# Shaping a nanobody against a bacterial cupin

Let's start with the surface our nanobody covers on its target, a bacterial cupin domain-containing protein. Strands supply a largely hydrophobic floor, and the surrounding loops carry charged side chains, notably arginines.

Here is the target: MADARVAPDNTPSMDLRGIPFQPTRHHGVAIHFYYSDRERGHAAVMIKMAPGSSYPRHRHKGAEELLILQGGYRDELGEHRAGEFVRYEDGSTHHPVALPGEDCVFFAIAQEGIELL

And here is the starting nanobody: QVQLQESGGGLVQAGGSLRLSCAASERIDFFYDMGWFRQGPGKEREFAAAIDLINDNTYYADSVKGRFTISRDNDKNTVYLQMNSLKPDDTAVYYCAASDAPYSKGISRPSNYNYWGQGTQVTVSS

This is the structural model for those sequences.
């Protein structure tokens, strides 16, 4: 009986619970690939970082752009929190560390990948 | 430190088959790309085959397409290279390689890989 179905609320919302994150070898850091071009290093991903976890210092190859959906992280450019769009230019480096509180979740597009330092 | 150990090399007659194995000291589902490179006598190291462990897409050098098949077994932390219809030109040391970087630098490029095995000799006699 579907007639009583109320139309979905048009207010945008994010449901992060269904994202099939897979653990990485970096403790507290998980990733889900929406798209990955292994020849060029172009990728679209969702990343989840547990509070206090970090990802190794790395250099961006091409631009990396991201939108933070939950929580936040800190790097050399400052603190970055939910709702913030961040762009890292080709050749830039950083060492992100997730802020305390809830998991840091962000969507990212990498143009040519990263180089761990 | 991640260690990769190749096995399965040896001497085989032209037209024969071999299966190489590369066992990793850690779970291979923590890697994003794994592959095989080879270096023949007097030649530079060249790409042979690779597998994208995210999507199971496979990649082959033109010289081995249709004859070699790369596959994986996560339960055994192992990647395999099945080599059929072997030719004397396939004679080389075969190296296993792996990358734990989520973004690829190019799956056919040696610079994409930060872990390497010590190699296993394959010799194809005419």

Nothing here has been assayed: the structures and all effects on binding are a model's predictions. Residues are numbered sequentially along each chain, without an antibody scheme. Each design makes swaps in the best nanobody so far, which we call the template.

## 1. F30G, P102R, Y103G

In the nanobody's CDR1 loop, F30 rests on target P23, T24 and R25. In CDR3, P102 meets target Y55 and R38, while Y103 lies against A43, V45, A110, G113 and I114 and hydrogen-bonds to E64.

The modelled interface deteriorates sharply, and the nanobody cannot be placed reliably. Losing two aromatic rings is a plausible cause, though the arginine may contribute.

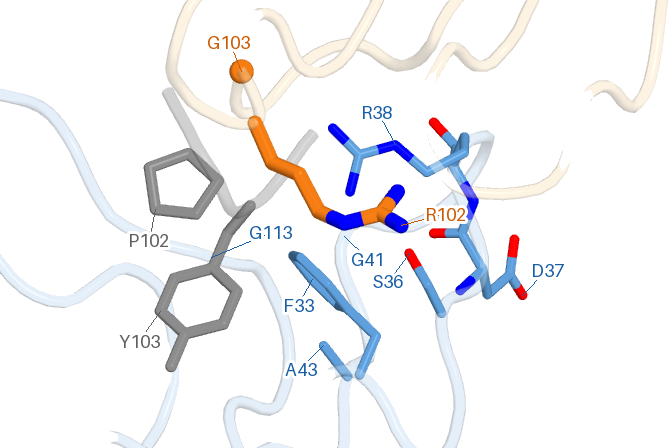
Y103G and P102R laid onto the template's pose, with old side chains gray, new ones orange, and target residues, including F33, R38 and A43, blue. In every panel, a dashed line is a polar contact in that particular model; the description keeps to bonds found in a majority of the models.

## 2. F30S, Y103W, S104G

F30 and Y103 start from the same contacts, and S104 hydrogen-bonds to the target backbone at R38 and G41.

The predicted effect is strongly negative. With no dependable pose, we cannot say which swap is responsible.

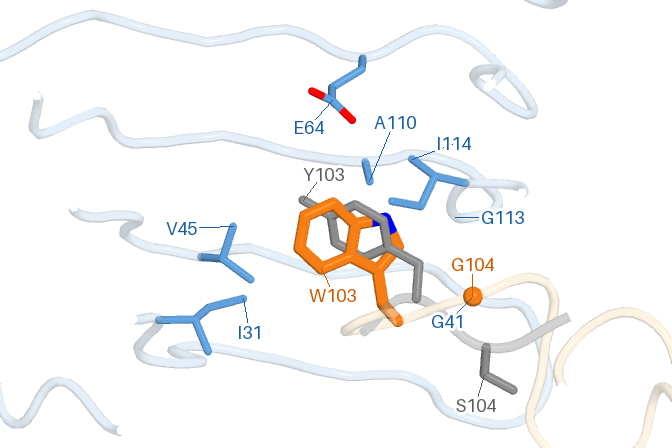
Y103W and S104G, with target G41, V45, E64 and I114.

## 3. Y32F, D52S

Nanobody Y32 leans on target F33, and D52, in CDR2, lies against target R38.

The modelled interface improves, and this becomes our template. F32 keeps F33 and adds target I31, while S52 makes no lasting contact. Dropping a hydroxyl may suit this hydrophobic patch, but either swap could deserve the credit.

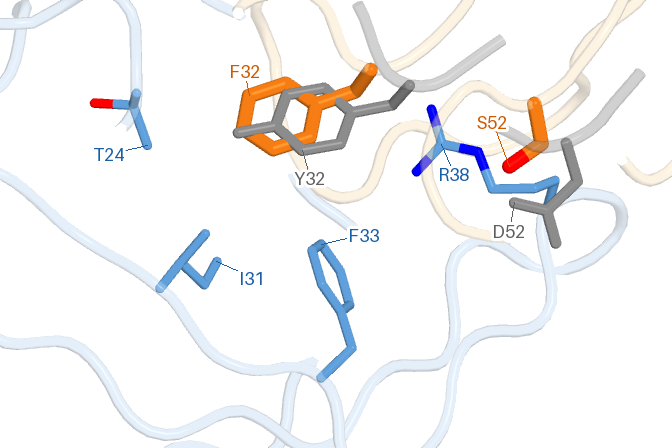
Y32F and D52S, with target T24, I31, F33 and R38.

## 4. Y59D, A101Y, Y103M

Nanobody Y59 grazes target R38 and E39, A101 grazes R38 and Y55, and Y103 holds its hydrophobic site and its bond to E64.

These swaps are predicted to weaken binding. Y101 reaches target L116 and makes a backbone hydrogen bond to R38, but M103 loses E64 and I114, and D59 sits near the target's likewise negative E39. Repulsion and lost contacts may both matter.

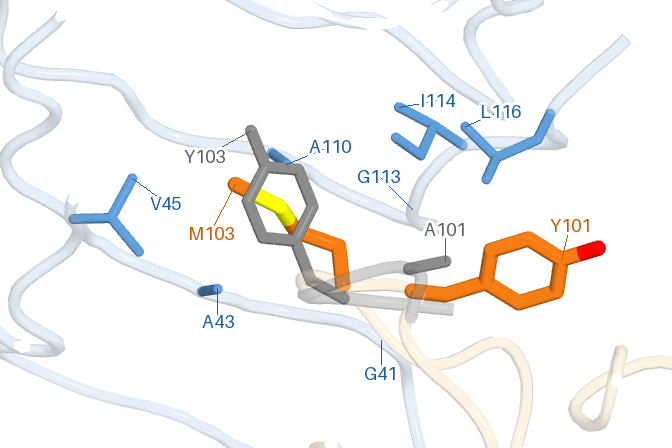
Y103M and A101Y, with target A43, V45, I114 and L116.

## 5. S104P

In the current template, nanobody S104 only brushes target R38 and G41.

Proline is predicted to be helpful, so we carry it forward. P104 sits snugly against both residues, and its ring may steady CDR3 by restricting the backbone. Elsewhere, nanobody F32 gains target Q22, P102 trades Y55 for T24, and I107 gains a backbone hydrogen bond to E39. Nanobody E26 loses its salt bridge to target R25.

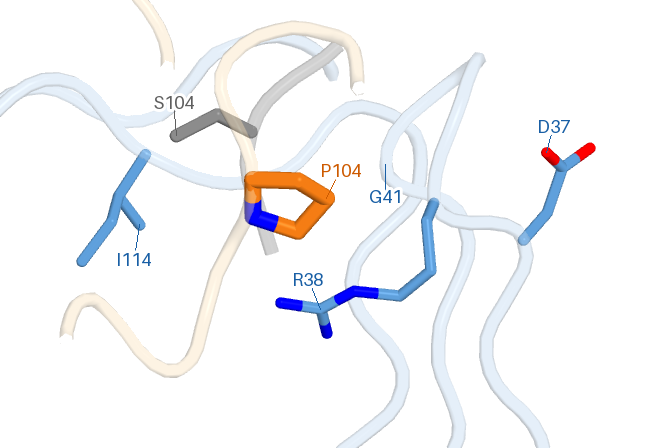
S104P, with target D37, R38, G41 and I114.

## 6. S99T, P102I

Nanobody S99 has no stable partner on the target. P102 contacts target T24 and I31, with a backbone hydrogen bond to R38.

Together the swaps are predicted to be harmful. Yet I102 keeps those contacts and adds target F33 and Y55, while T99 stays out of contact. The F32 contact with Q22 and the I107 bond to E39 disappear, but the contacts don't identify a culprit.

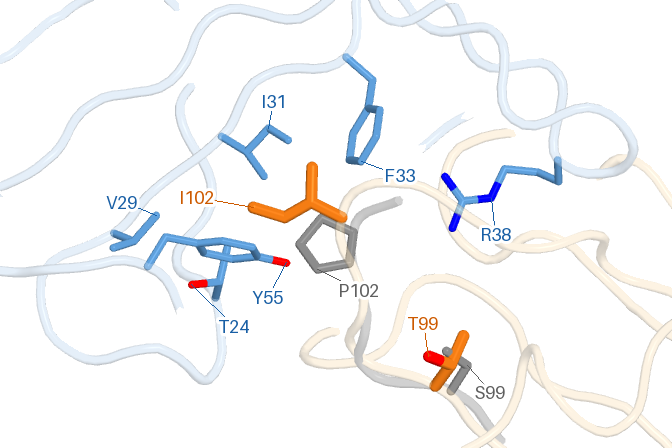
P102I and S99T, with target T24, I31, F33 and Y55.

## 7. Y103W, I107V

Nanobody Y103 now rests on target G113 and I114. I107 lies against target R38 and E39, hydrogen-bonding to both through its backbone.

Here the modelled interface deteriorates. W103 adds target A43, V45 and A110, while V107 loses the bond to R38 and the packing against E39. Either the bulkier ring or a looser hold on that target loop could be responsible.

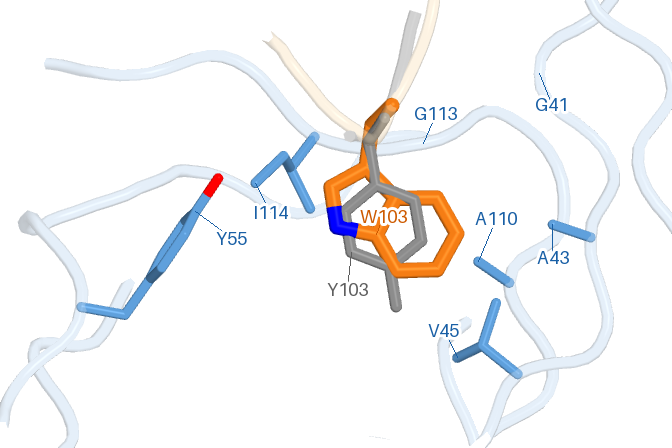
Y103W, with target A43, V45, A110 and I114.

## 8. P102I, Y103W, N114D

Nanobody P102 touches target T24, I31 and R38, and Y103 touches G113 and I114. The nanobody's N114 has no regular contact.

The combination is predicted to be harmless, with no clear gain, so the template stays. W103 hydrogen-bonds to target Y55, I102 keeps T24 and R38, and D114 skims R25. Both I102 and F32 are out of contact with target I31, so gains and losses may cancel.

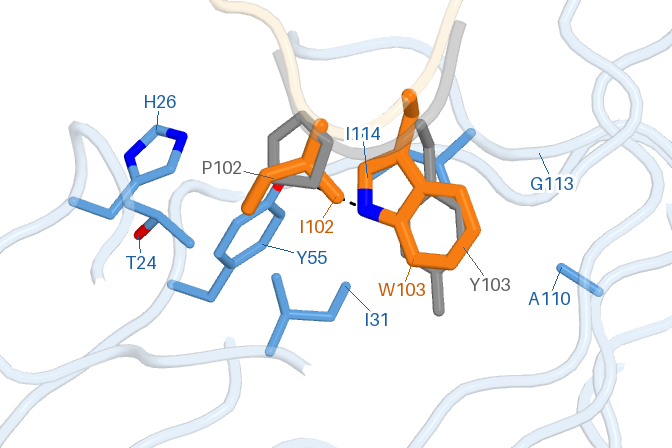
Y103W and P102I, with target T24, I31, Y55 and I114.

## 9. F31H

The nanobody's F31 makes only glancing contact with target Q22.

With histidine, the predicted effect is negative. H31 just reaches target R25, and three contacts that arrived with P104 vanish: F32 with Q22, P102 with T24, and the I107 bond to E39. Perhaps phenylalanine helps position the neighbouring loops.

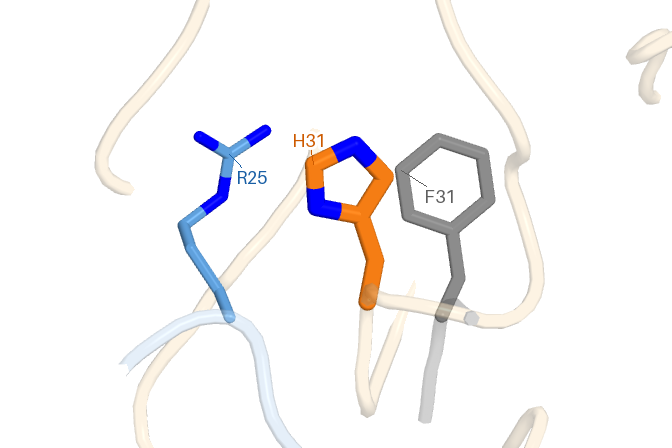
F31H, with target R25.

## 10. Y103W

Now nanobody Y103, seated on target G113 and I114, changes alone.

This swap is predicted to weaken binding greatly. W103 touches more of the target, adding A43, V45, I47 and A110, but the same three contacts with Q22, T24 and E39 go. The larger ring may shift how the nanobody sits. Design 8 tolerates it, so the cost apparently depends on the accompanying swaps.

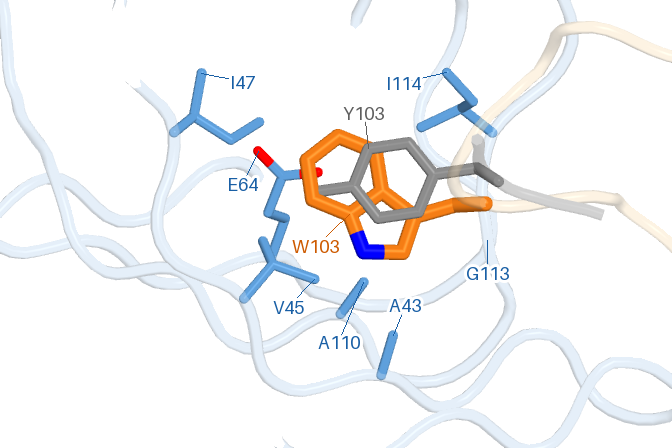
Y103W, with target A43, V45, I47, E64 and A110.

## 11. Y59G

Nanobody Y59 sits at the fringe, lightly touching target R38.

The swap is predicted to be harmful. G59 makes no persistent contact, and nanobody P102 loses target T24. So little direct contact is at stake that I suspect tyrosine supports the nanobody's own structure.

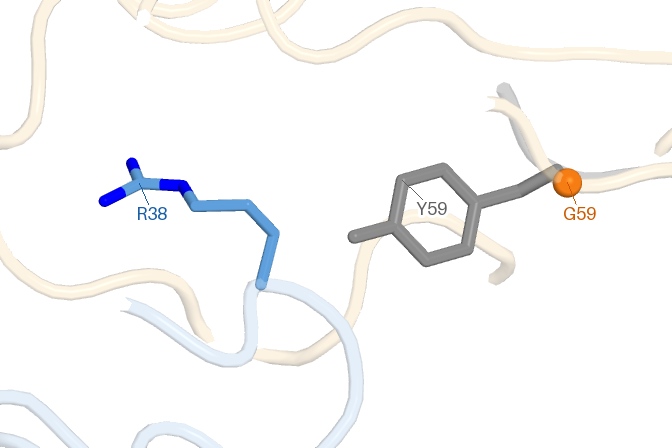
Y59G, with target R38.

## 12. Y115S

Nanobody Y115, at the end of CDR3, only grazes target R25 in this template.

The modelled interface deteriorates. S115 loses that touch and nothing else visibly changes, so the contacts explain little.

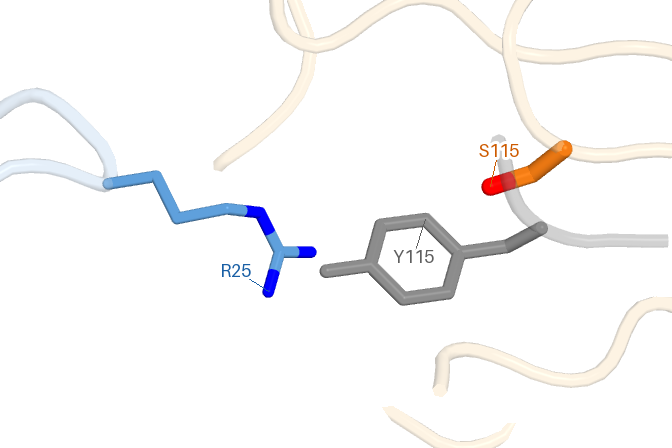
Y115S, with target R25.

## 13. F31W

We return to nanobody F31 and its faint contact with target Q22.

Tryptophan is predicted to be very harmful. W31 lies against target T24, I31 and F33 and makes a backbone hydrogen bond to R38. Meanwhile, nanobody A101 loses its own bond to R38, P102 loses T24, and F32 loses Q22. The big ring seems to compete with CDR3 for the same surface.

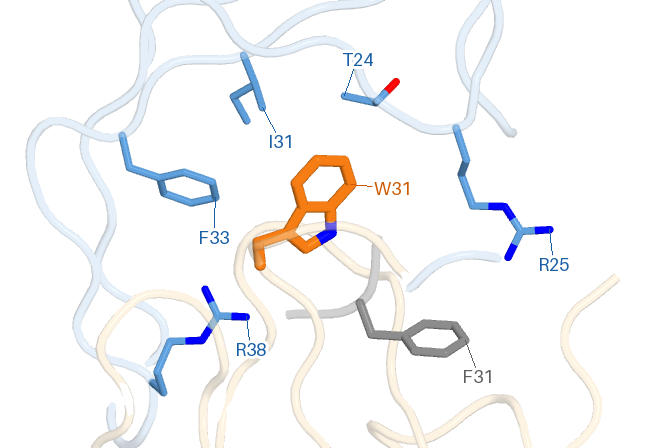
F31W, with the old nanobody laid onto the new pose, beside target T24, I31, F33 and R38.

## 14. I54M, D100N

Nanobody I54 nestles against target F33 and R38, and D100 forms a salt bridge with target R25.

The predicted effect is negative, and large. M54 keeps its partners, and N100 still touches R25 but, being neutral, cannot form the bridge. That loss is the likelier cause, even though nanobody E26 regains its bridge to R25, but we cannot rule out the methionine.

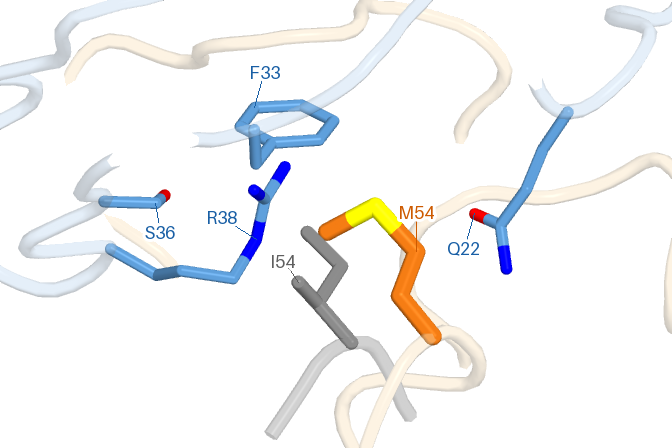
I54M, with target Q22, F33, S36 and R38.

## 15. I28T, N55D, P102I

Nanobody I28 has no settled contact, N55 brushes target S36, and P102 meets target T24, I31 and R38.

These swaps are predicted to strengthen binding, and we keep them. I102 adds target F33 and Y55, while T28 and D55 gain no contacts. Nanobody D29 picks up target P23, and F32 gives up I31. Broader hydrophobic packing may help, but I102 makes the same contacts in design 6, so it cannot take the credit alone.

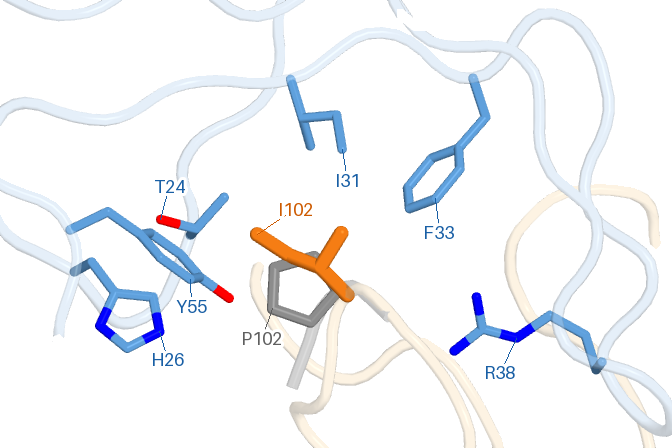
P102I, with target T24, I31, F33, R38 and Y55.

## What this target wants

Design 15 is the best overall. It carries I28T, Y32F, D52S, N55D, P102I and S104P, and its modelled interface is confidently placed and greatly improved over the start.

Here is its sequence: QVQLQESGGGLVQAGGSLRLSCAASERTDFFFDMGWFRQGPGKEREFAAAISLIDDNTYYADSVKGRFTISRDNDKNTVYLQMNSLKPDDTAVYYCAASDAIYPKGISRPSNYNYWGQGTQVTVSS

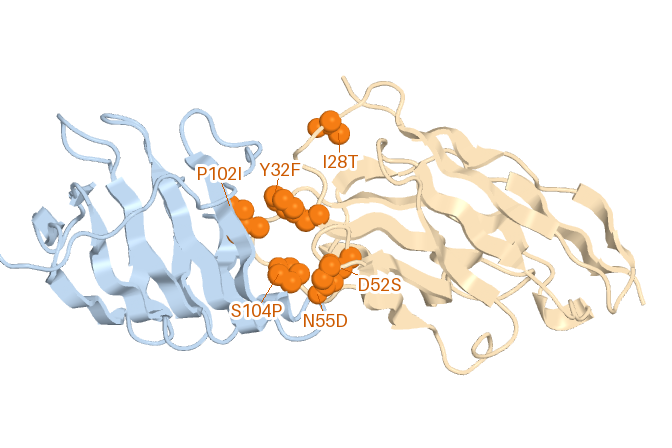
The final complex, with the target pale blue, the nanobody pale orange, and side chains that differ from the start as orange spheres.

So what should you take away? The predictions favor acidic partners for the target's arginines: nanobody D100 for R25, and D33, never varied here, for R38. They favor proline at 104, in a CDR3 whose backbone hydrogen-bonds to target R38 and E39.

On the floor, they favor hydrophobic side chains of moderate size: nanobody F32, I54 and I102 around target F33, and Y103 against A110, G113 and I114, with a hydrogen bond to E64. Nanobody F30 covers target T24 and R25.

The predictions also favor keeping the nanobody's F31, Y59 and Y115, however light their contacts. They argue against tryptophan at 31 and, in most settings, at 103, and more tentatively against an acid near target E39 or a neutral residue at 100. On this surface, extra contacts from one large side chain can come at the expense of its neighbours.